Changing a nanobody residue by residue against a bacterial CAP domain

The target is a CAP domain-containing protein from Pseudomonadota, possibly one domain of a longer chain: MSANVSWVLLLLVGALLQPAQADLPATSRPTAIEQRVLELVNEARSRGQRCGREHFPAADPLSLARPLRSAADAHARDMARRSYFEHRAMDGSQPKDRVLRAGYRPRLTGENIAFGPESAEEVVAGWLESPGHCANLMDQRFIDMGVAVALGRQRGHFYWVQVLGAPLR

The starting binder is a 117-residue nanobody (VHH): QVQLQESGGGLVEAGGSLRLSCLGSGLTSSLLLMGWFRQAPGKEREFVASIFTSTGDTNYADSVKGRFTISRDNAKNTVYLQMSSLKPEDTAVYYCAGVRRFRPQVWGQGTQVTVSS

In silico complex, binder last:
């Protein structure tokens, strides 16, 4: 940055030669929501959790992976646009297919989905209360996650997708 | 808890019509989206149509657009699939599905539709 950006005047000239495609507004991204979901999930992973009748020990914190968010976003948008709610997408793809398509090479893939929650707190609490989703959150084998939310046709019709992964290496 | 029960399946000649019903019982107010899927022998279950319970907005698979109509009677907690211009390719078990918060879709038991040529 510093040495390259000491060419700020050159970047300004470059901006005149490269239309605003290089400077999309960061405030329109769902970054705050994704970071908040990560925080809440990692709080849960830092302690033992009861998922239904099973106890899961603490697990290491997850990291965000951009390809996993891209896979999550594509599925959330597809469910919202086509008015369905399933792990298997209308093009036949399963979570692993979408993860591979987004450029992540998984050894392991997991997916949690939700319809309706209006906040990171609400969605994570809901997943923790569901034994299958809770087990995904607490699975110590996962290293990375991504999450996205898409708005359906009506207020309150939010489609959440969390994708979990462990890289091949 | 929510339970879904389909009815109205049967044998019909190609070009004919049939109306399927899906009755919801239990906590039906928790159903935010309802729809129909179908599964032909040896094939995977596929989306047919859906309707939002609050707005009535509908969506259809391309293969059924213009031939099938989904509708809802809120007072009876019932969703209908009106099928017309039926083809042998529409032969399948038809499943009603409903969406609640935080959970995968709730499924009915299915009803057989057979379209003879």
């Amino acid at each position: 940055m510093s040495a390259n950006v000491s060419w700020v005047l050159l970047l300004l000239v470059g901006a005149l030669l490269q239309p605003a495609q290089a400077d999309l507004p960061a405030t329109s991204r769902p970054t705050a929501i994704e970071q908040r979901v990560l925080e809440l999930v990692n709080e849960a992973r830092s302690r033992g959790q009861r998922c239904g009748r099973e106890h899961f020990p603490a697990a290491d914190p997850l990291s965000l992976a951009r390809p996993l968010r891209s896979a999550a976003d594509a599925h959330a948008r597809d469910m919202a646009r086509r008015s369905y709610f399933e792990h298997r997408a209308m093009d036949g793809s399963q979570p692993k297919d979408r993860v591979l398509r987004a450029g992540y090479r998984p050894r392991l893939t997991g997916e949690n989905i939700a319809f309706g929650p209006e906040s990171a707190e609400e969605v994570v609490a809901g997943w923790l209360e569901s034994p299958g989703h809770c087990a995904n959150l607490m699975d110590q084998r996962f290293i990375d996650m991504g999450v996205a939310v898409a708005l359906g046709r009506q207020r309150g019709h939010f489609y959440w997708v969390q994708v979990l992964g462990a890289p091949l290496r | 808890q929510v339970q879904l029960q389909e009815s109205g399946g049967g044998l019909v000649e190609a070009g004919g019509s049939l109306r399927l019903s899906c009755l919801g019982s239990g906590l039906t107010s928790s159903l935010l989206l309802m729809g129909w899927f179908r599964q032909a022998p040896g094939k995977e279950r596929e989306f047919v149509a859906s309707i939002f319970t609050s707005t009535g907005d509908t969506n259809y698979a391309d293969s059924v657009k213009g031939r099938f109509t989904i509708s809802r009677d809120n007072a009876k907690n019932t969703v209908y699939l009106q099928m017309s211009s039926l083809k042998p390719e529409d032969t399948a078990v038809y499943y009603c599905a409903g969406v609640r918060r935080f959970r995968p879709q709730v499924w009915g038991q299915g009803t057989q539709v057979t379209v003879s040529s």

The site centres on a target strand, Ile113 to Phe115, and the loop residues Gly116 and Pro117 that follow it. Around these lie a loop containing Ser83, Tyr84, Phe85 and Glu86, another running from Arg153 to His157, and helical residues including Arg82, Glu122, Gly126, Trp127 and His133. In the starting model, the nanobody's CDR1 lies against target Tyr84 and Phe115, its CDR2 reaches Ser83, Phe115 and His157, and its CDR3 stretches from Phe85 to Glu122 and Gly126.

All structures and binding outcomes here are computed, and none has been checked by experiment. Each candidate carries one mutation and is compared with the reference, the best design up to that point. Residues are numbered sequentially along each chain, without an antibody numbering scheme.

1. What does Phe52→Trp do in the binder's CDR2? Computed binding goes up sharply. The phenylalanine rests against target Ser83, Phe115 and His157, while the tryptophan keeps Phe115 and His157 and exchanges Ser83 for Gly156. The binder's framework gains contacts too: Phe37 meets target Ser83, Phe47 meets Arg153, and Glu44 forms a salt bridge with Arg82. In CDR3, Arg101 lets go of target Gly116 and Phe102 of Val123. The broader ring probably fits better between the strand and the His157 loop, and such widespread changes suggest that the whole nanobody settles differently. Trp52 is carried forward into the new reference.

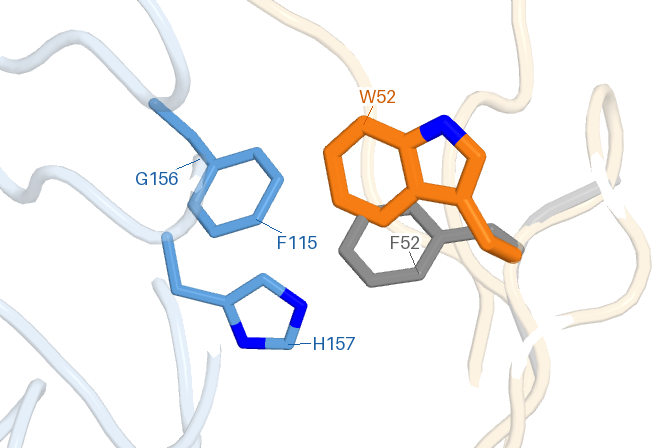
Phe52→Trp beside target Phe115, Gly156 and His157, with the old binder laid onto the new pose and, as in every close-up, the old side chain gray, the new one orange and target residues blue. The close-ups each come from a single predicted structure, whose polar contacts are dashed; the discussion ignores those that don't recur across predictions.

2. How does Pro104→Phe fare in CDR3? It is predicted to be strongly deleterious. The proline sits against target Glu86, but the candidate cannot be placed on the target with confidence, so there are no new contacts to read. Proline restricts the backbone and takes up little room. A phenylalanine may both loosen the loop and crowd the target, and the reference keeps Pro104.

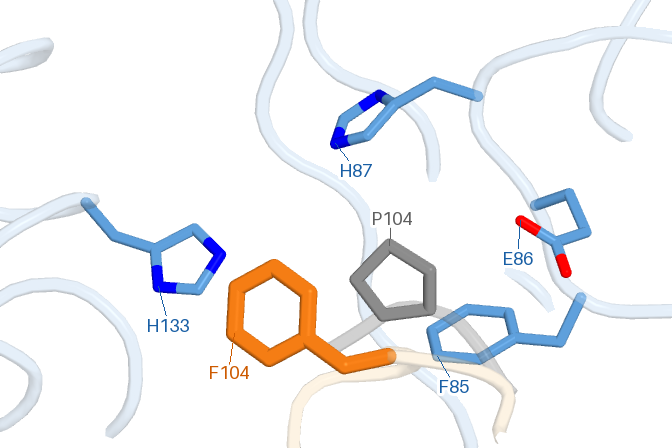
Pro104→Phe with target Phe85, Glu86, His87 and His133, the candidate laid onto the earlier design's pose.

3. What follows from Arg100→Lys, also in CDR3? Computed binding goes down. Both side chains are positive, and both only graze target Phe85 and Phe115. Elsewhere, the backbone of binder Tyr60 loses a hydrogen bond to target Arg153. The local contacts do not explain the decline, though arginine's guanidinium group might help organize the binder's own loop. Arg100 stays.

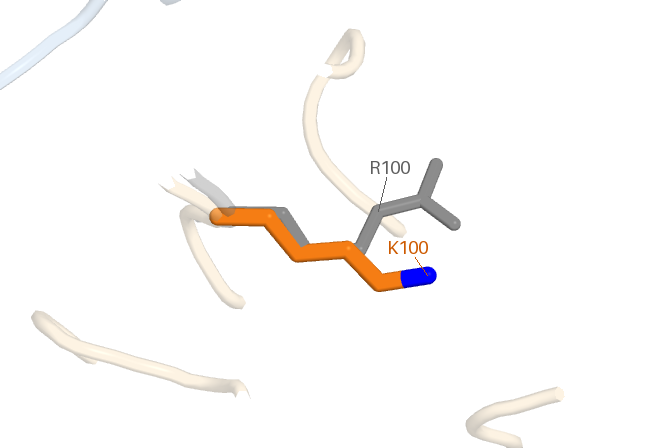
Arg100→Lys, with no target residue near enough to be drawn.

4. What about Arg103→Ile, further along CDR3? This mutation is predicted to be neutral. The arginine just brushes target Phe85, and so does the isoleucine. Trading a long, charged side chain for a branched hydrocarbon makes little difference, which suggests that the interface draws little from either. The reference is unchanged.

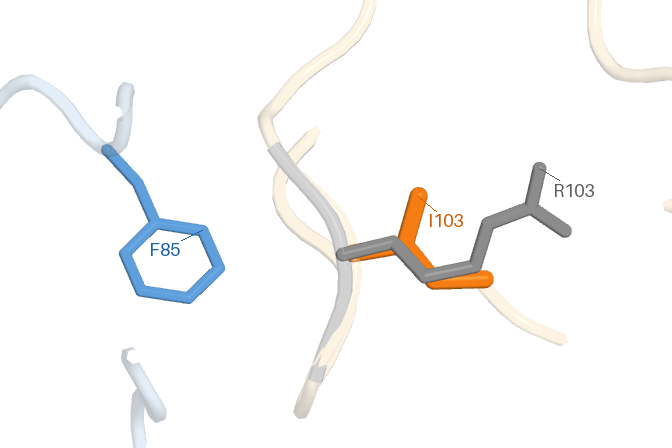
Arg103→Ile next to target Phe85.

5. Where does Asp57→Asn in CDR2 lead? It is predicted to be deleterious. Either residue makes only glancing contact with target Gln154, so the contacts offer no explanation. The mutation preserves size and removes a negative charge, which may be useful near a target loop carrying Arg153 and Arg155, although no salt bridge is seen. Asp57 is retained.

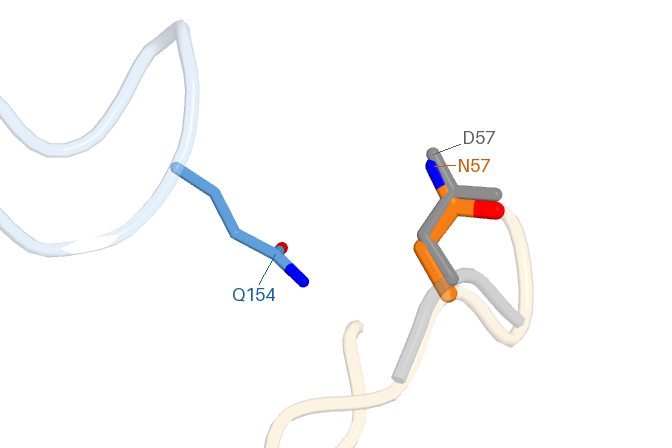
Asp57→Asn next to target Gln154.

6. What happens with Arg101→Ala in CDR3? Computed binding goes down steeply. In the reference, Arg101 forms a backbone-to-backbone hydrogen bond with target Phe115, lies against Pro117 and makes a salt bridge with Glu122. Alanine keeps only the backbone bond, and binder Pro104 also loses its contact with target Glu86. The backbone bond is evidently not enough without a side chain that reaches the acid. The reference keeps its arginine.

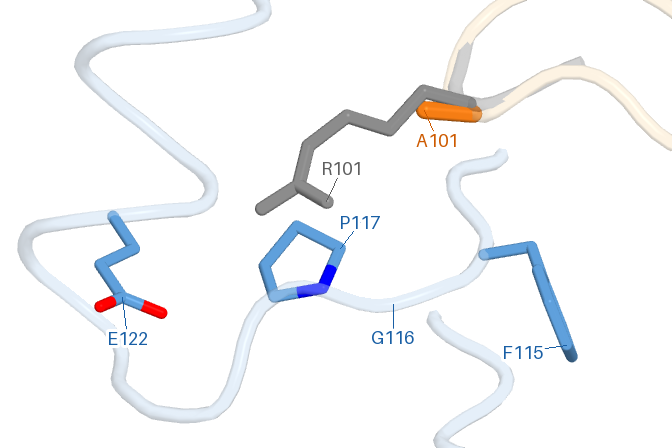
Arg101→Ala with target Phe115, Gly116, Pro117 and Glu122.

7. And Arg101→Tyr at the same position? This is also predicted to be highly deleterious, and the model finds no reliable docking arrangement. A tyrosine ring could in principle lie against target Pro117, but it lacks the positive charge that pairs with Glu122. Size and a polar tip seem to be poor substitutes for that charge, and the candidate is set aside.

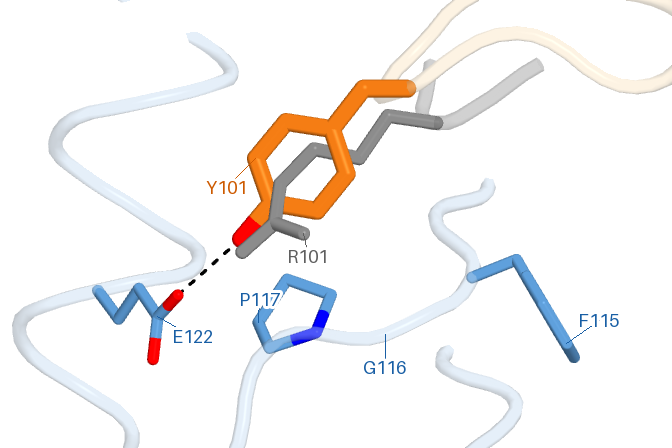
Arg101→Tyr with target Phe115, Gly116, Pro117 and Glu122.

8. How does Arg101→Ile compare with the reference? Computed binding goes down by a wide margin, again without a trustworthy placement. Isoleucine is hydrophobic, branches close to the backbone and cannot replace the salt bridge to target Glu122. Small, aromatic and branched residues have all fared poorly here, which points to the positive charge they all lack. Arg101 remains.

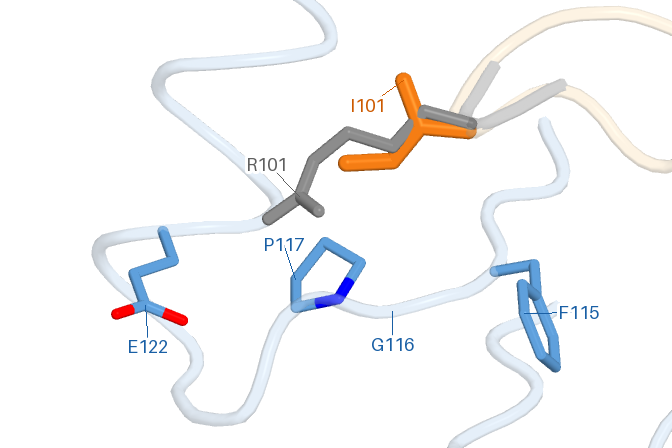
Arg101→Ile with target Phe115, Gly116, Pro117 and Glu122.

9. What is the effect of Val99→Thr in CDR3? It is predicted to be beneficial. Threonine nestles against target Phe85 and Phe115 just as valine does, while binder Gln105 stops leaning on target Glu86. The two side chains have nearly the same shape, with a hydroxyl replacing a methyl group. That shape presumably preserves the fit against the rings, but the contacts do not reveal why the hydroxyl helps. Thr99 joins Trp52 in the reference.

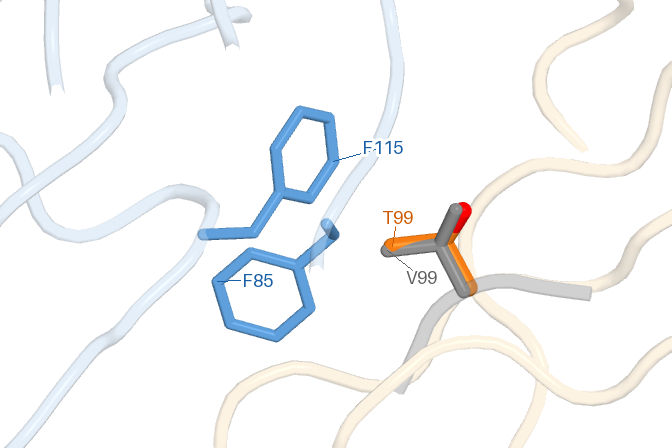
Val99→Thr with target Phe85 and Phe115.

10. What does Arg101→Lys do in this updated CDR3? Computed binding holds about level. Lysine keeps the backbone hydrogen bond with target Phe115 and the salt bridge with Glu122. It also touches Pro117, a contact the arginine lacks in the current reference. Set beside the uncharged replacements, this suggests that the position needs a positive charge on a long, flexible chain, and that either basic residue can supply it. With no clear gain, Arg101 stays.

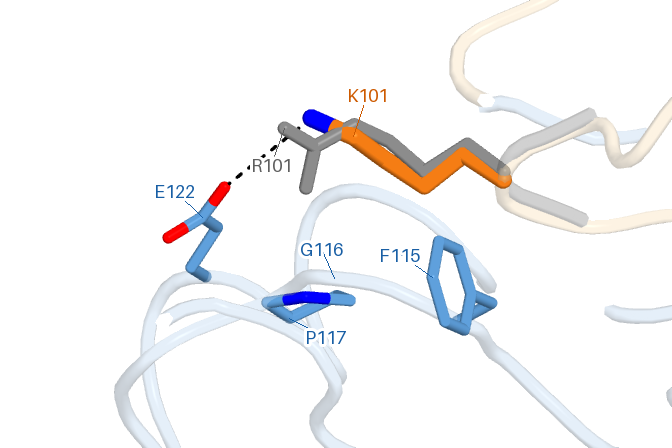
Arg101→Lys with target Phe115, Gly116, Pro117 and Glu122.

11. How does the neighbouring CDR3 mutation Phe102→Arg turn out? Computed binding goes down drastically. In the reference, the phenylalanine tucks against target Ala114, Pro117, Gly126 and Trp127, and its backbone forms a hydrogen bond to His133. The arginine candidate has no dependable bound model. This largely nonpolar recess between strand and helix suits a flat aromatic ring, and burying a charge there is probably costly. Phe102 is kept.

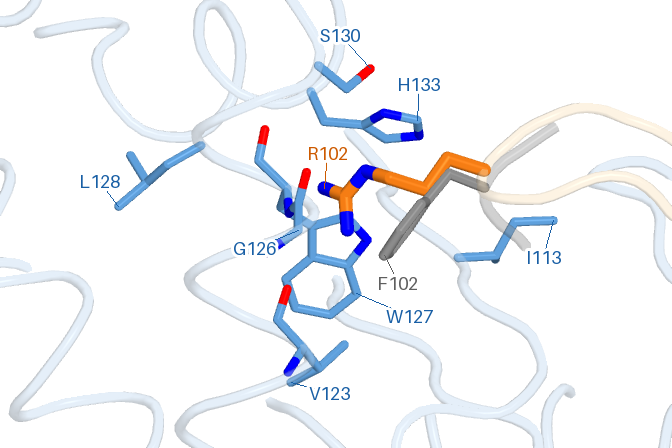
Phe102→Arg laid onto the earlier design's pose, with target residues including Val123, Gly126, Trp127 and His133.

12. What comes of Asn59→Ile in CDR2? The change is predicted to be neutral. Asparagine rests on target Arg153, and isoleucine extends that contact to Gln154, while the backbone hydrogen bond from binder Tyr60 to target Arg153 disappears. The gain and loss may cancel, or neither may count for much. The same bond is lost with Arg100→Lys, so its loss alone is unlikely to explain that earlier decline. The reference keeps Asn59.

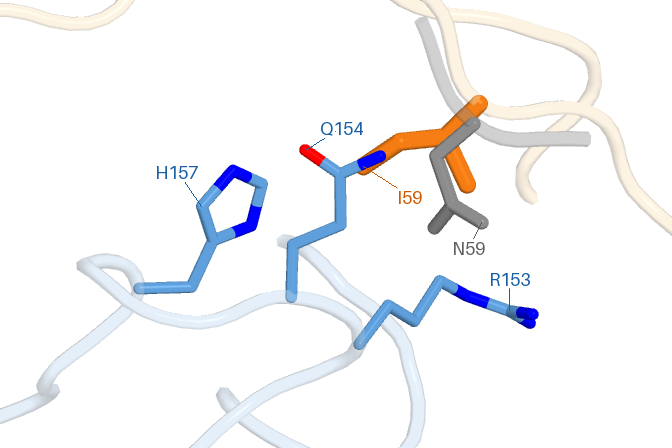
Asn59→Ile with target Arg153, Gln154 and His157.

13. What happens when CDR3 carries Pro104→Leu? The mutation is predicted to be severely deleterious. Proline's contact with target Glu86 has no readable counterpart, because the candidate's position on the target is uncertain. Leucine is smaller than the phenylalanine tried earlier, yet it too is bulkier than proline and lacks its backbone-locking ring. Either difference could be responsible, and Pro104 stays in place.

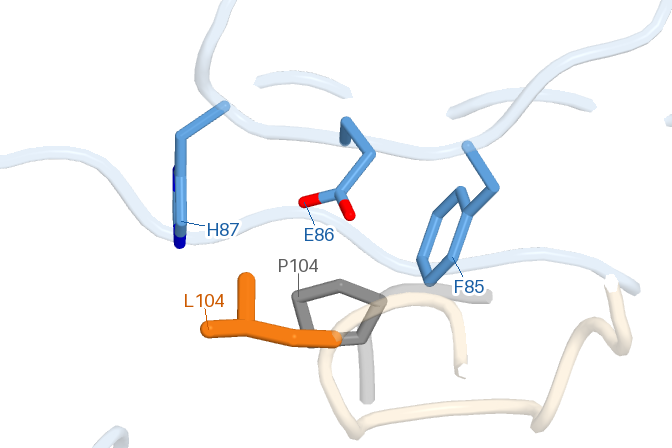
Pro104→Leu with target Phe85, Glu86 and His87.

14. What does Arg103→Glu do in CDR3? Computed binding goes up. The arginine only skims target Phe85, whereas the glutamate also comes lightly against Ser130 and His133. Since isoleucine is neutral here, removing the positive charge does not seem sufficient. The carboxylate may suit these polar neighbours or offset the nearby binder residues Arg100 and Arg101, but the contacts are too faint to settle the matter. Glu103 enters the reference alongside Trp52 and Thr99.

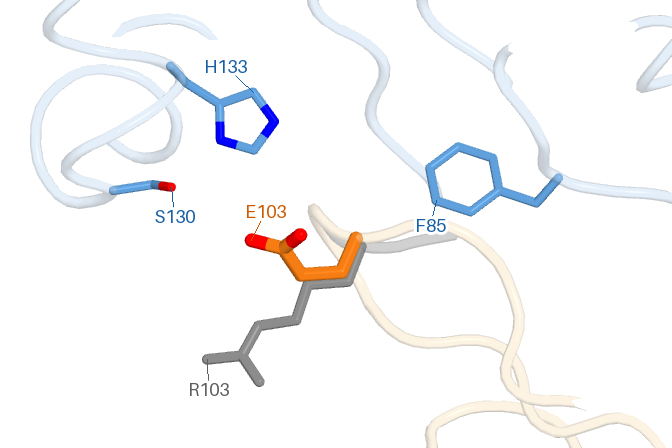
Arg103→Glu with target Phe85, Ser130 and His133.

15. How does Thr99→Leu fare in CDR3? Computed binding goes down heavily. Leucine meets the same target rings as threonine, Phe85 and Phe115, and binder Gln105 regains its contact with target Glu86. Those contacts do not account for the drop. Valine and threonine are both compact and branch next to the backbone, so the longer leucine may overfill the space, however well its hydrophobic character matches the rings. Thr99 is retained.

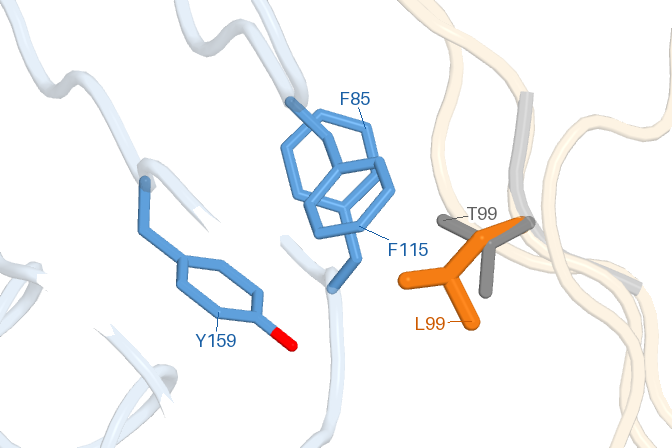
Thr99→Leu with target Phe85, Phe115 and Tyr159.

16. What is the result of Arg100→Trp in CDR3? It is predicted to be strongly deleterious. Tryptophan, like arginine, hardly reaches target Phe85 and Phe115. Over in CDR2, binder Asn59 actually gains a hydrogen bond and packing with target Gln154, so the contacts leave the result unexplained. Since lysine also falls short, arginine may have a specific role in shaping the loop. Arg100 stays.

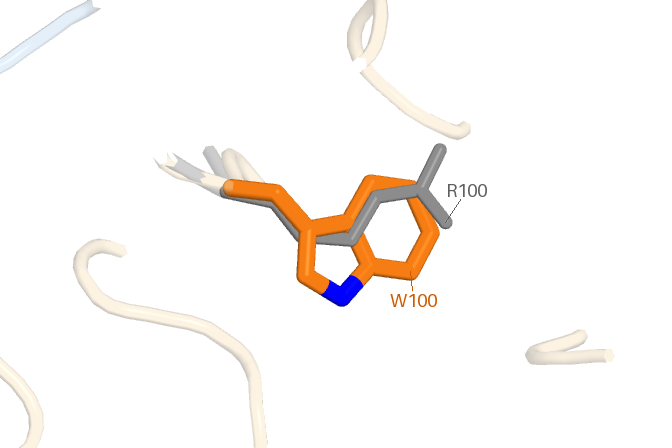
Arg100→Trp, with no target residue lying close enough to appear.

The best design overall is candidate 14, which combines Phe52→Trp, Val99→Thr and Arg103→Glu. Its computed binding is far above that of the starting nanobody, and its interface is modelled with confidence.

Its sequence is: QVQLQESGGGLVEAGGSLRLSCLGSGLTSSLLLMGWFRQAPGKEREFVASIWTSTGDTNYADSVKGRFTISRDNAKNTVYLQMSSLKPEDTAVYYCAGTRRFEPQVWGQGTQVTVSS

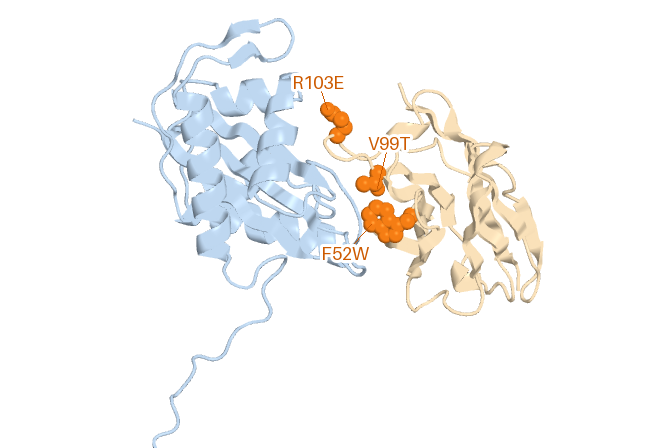
The whole final complex, with the target pale blue, the binder pale orange and the side chains that differ from the start as orange spheres.

So what does this target want from a binder? The predictions favor an interface built around target Phe115, which in the final model meets binder Leu32, Leu33, Trp52 and Thr99 as well as the backbone of Arg101. At binder position 52 they favor tryptophan, which also covers target Gly156 and hydrogen-bonds to His157. In CDR3 they favor a compact threonine at 99, arginine or lysine at 101 to pair with target Glu122, phenylalanine at 102 for the recess by Trp127, and proline at 104 against Glu86. Binder Gln105, Trp107 and Glu44 add polar links to target Phe85, Glu86 and Arg82 respectively, though these positions are not varied.

At the edge of the interface, the predictions favor Asp57, Arg100 and Glu103 in the binder despite their faint contacts, while position 59 accepts either asparagine or isoleucine. They argue against extra bulk at 99, an uncharged residue at 101, arginine at 102, large hydrophobic replacements for Pro104, and the assumption that a residue is free to change because it scarcely meets the target.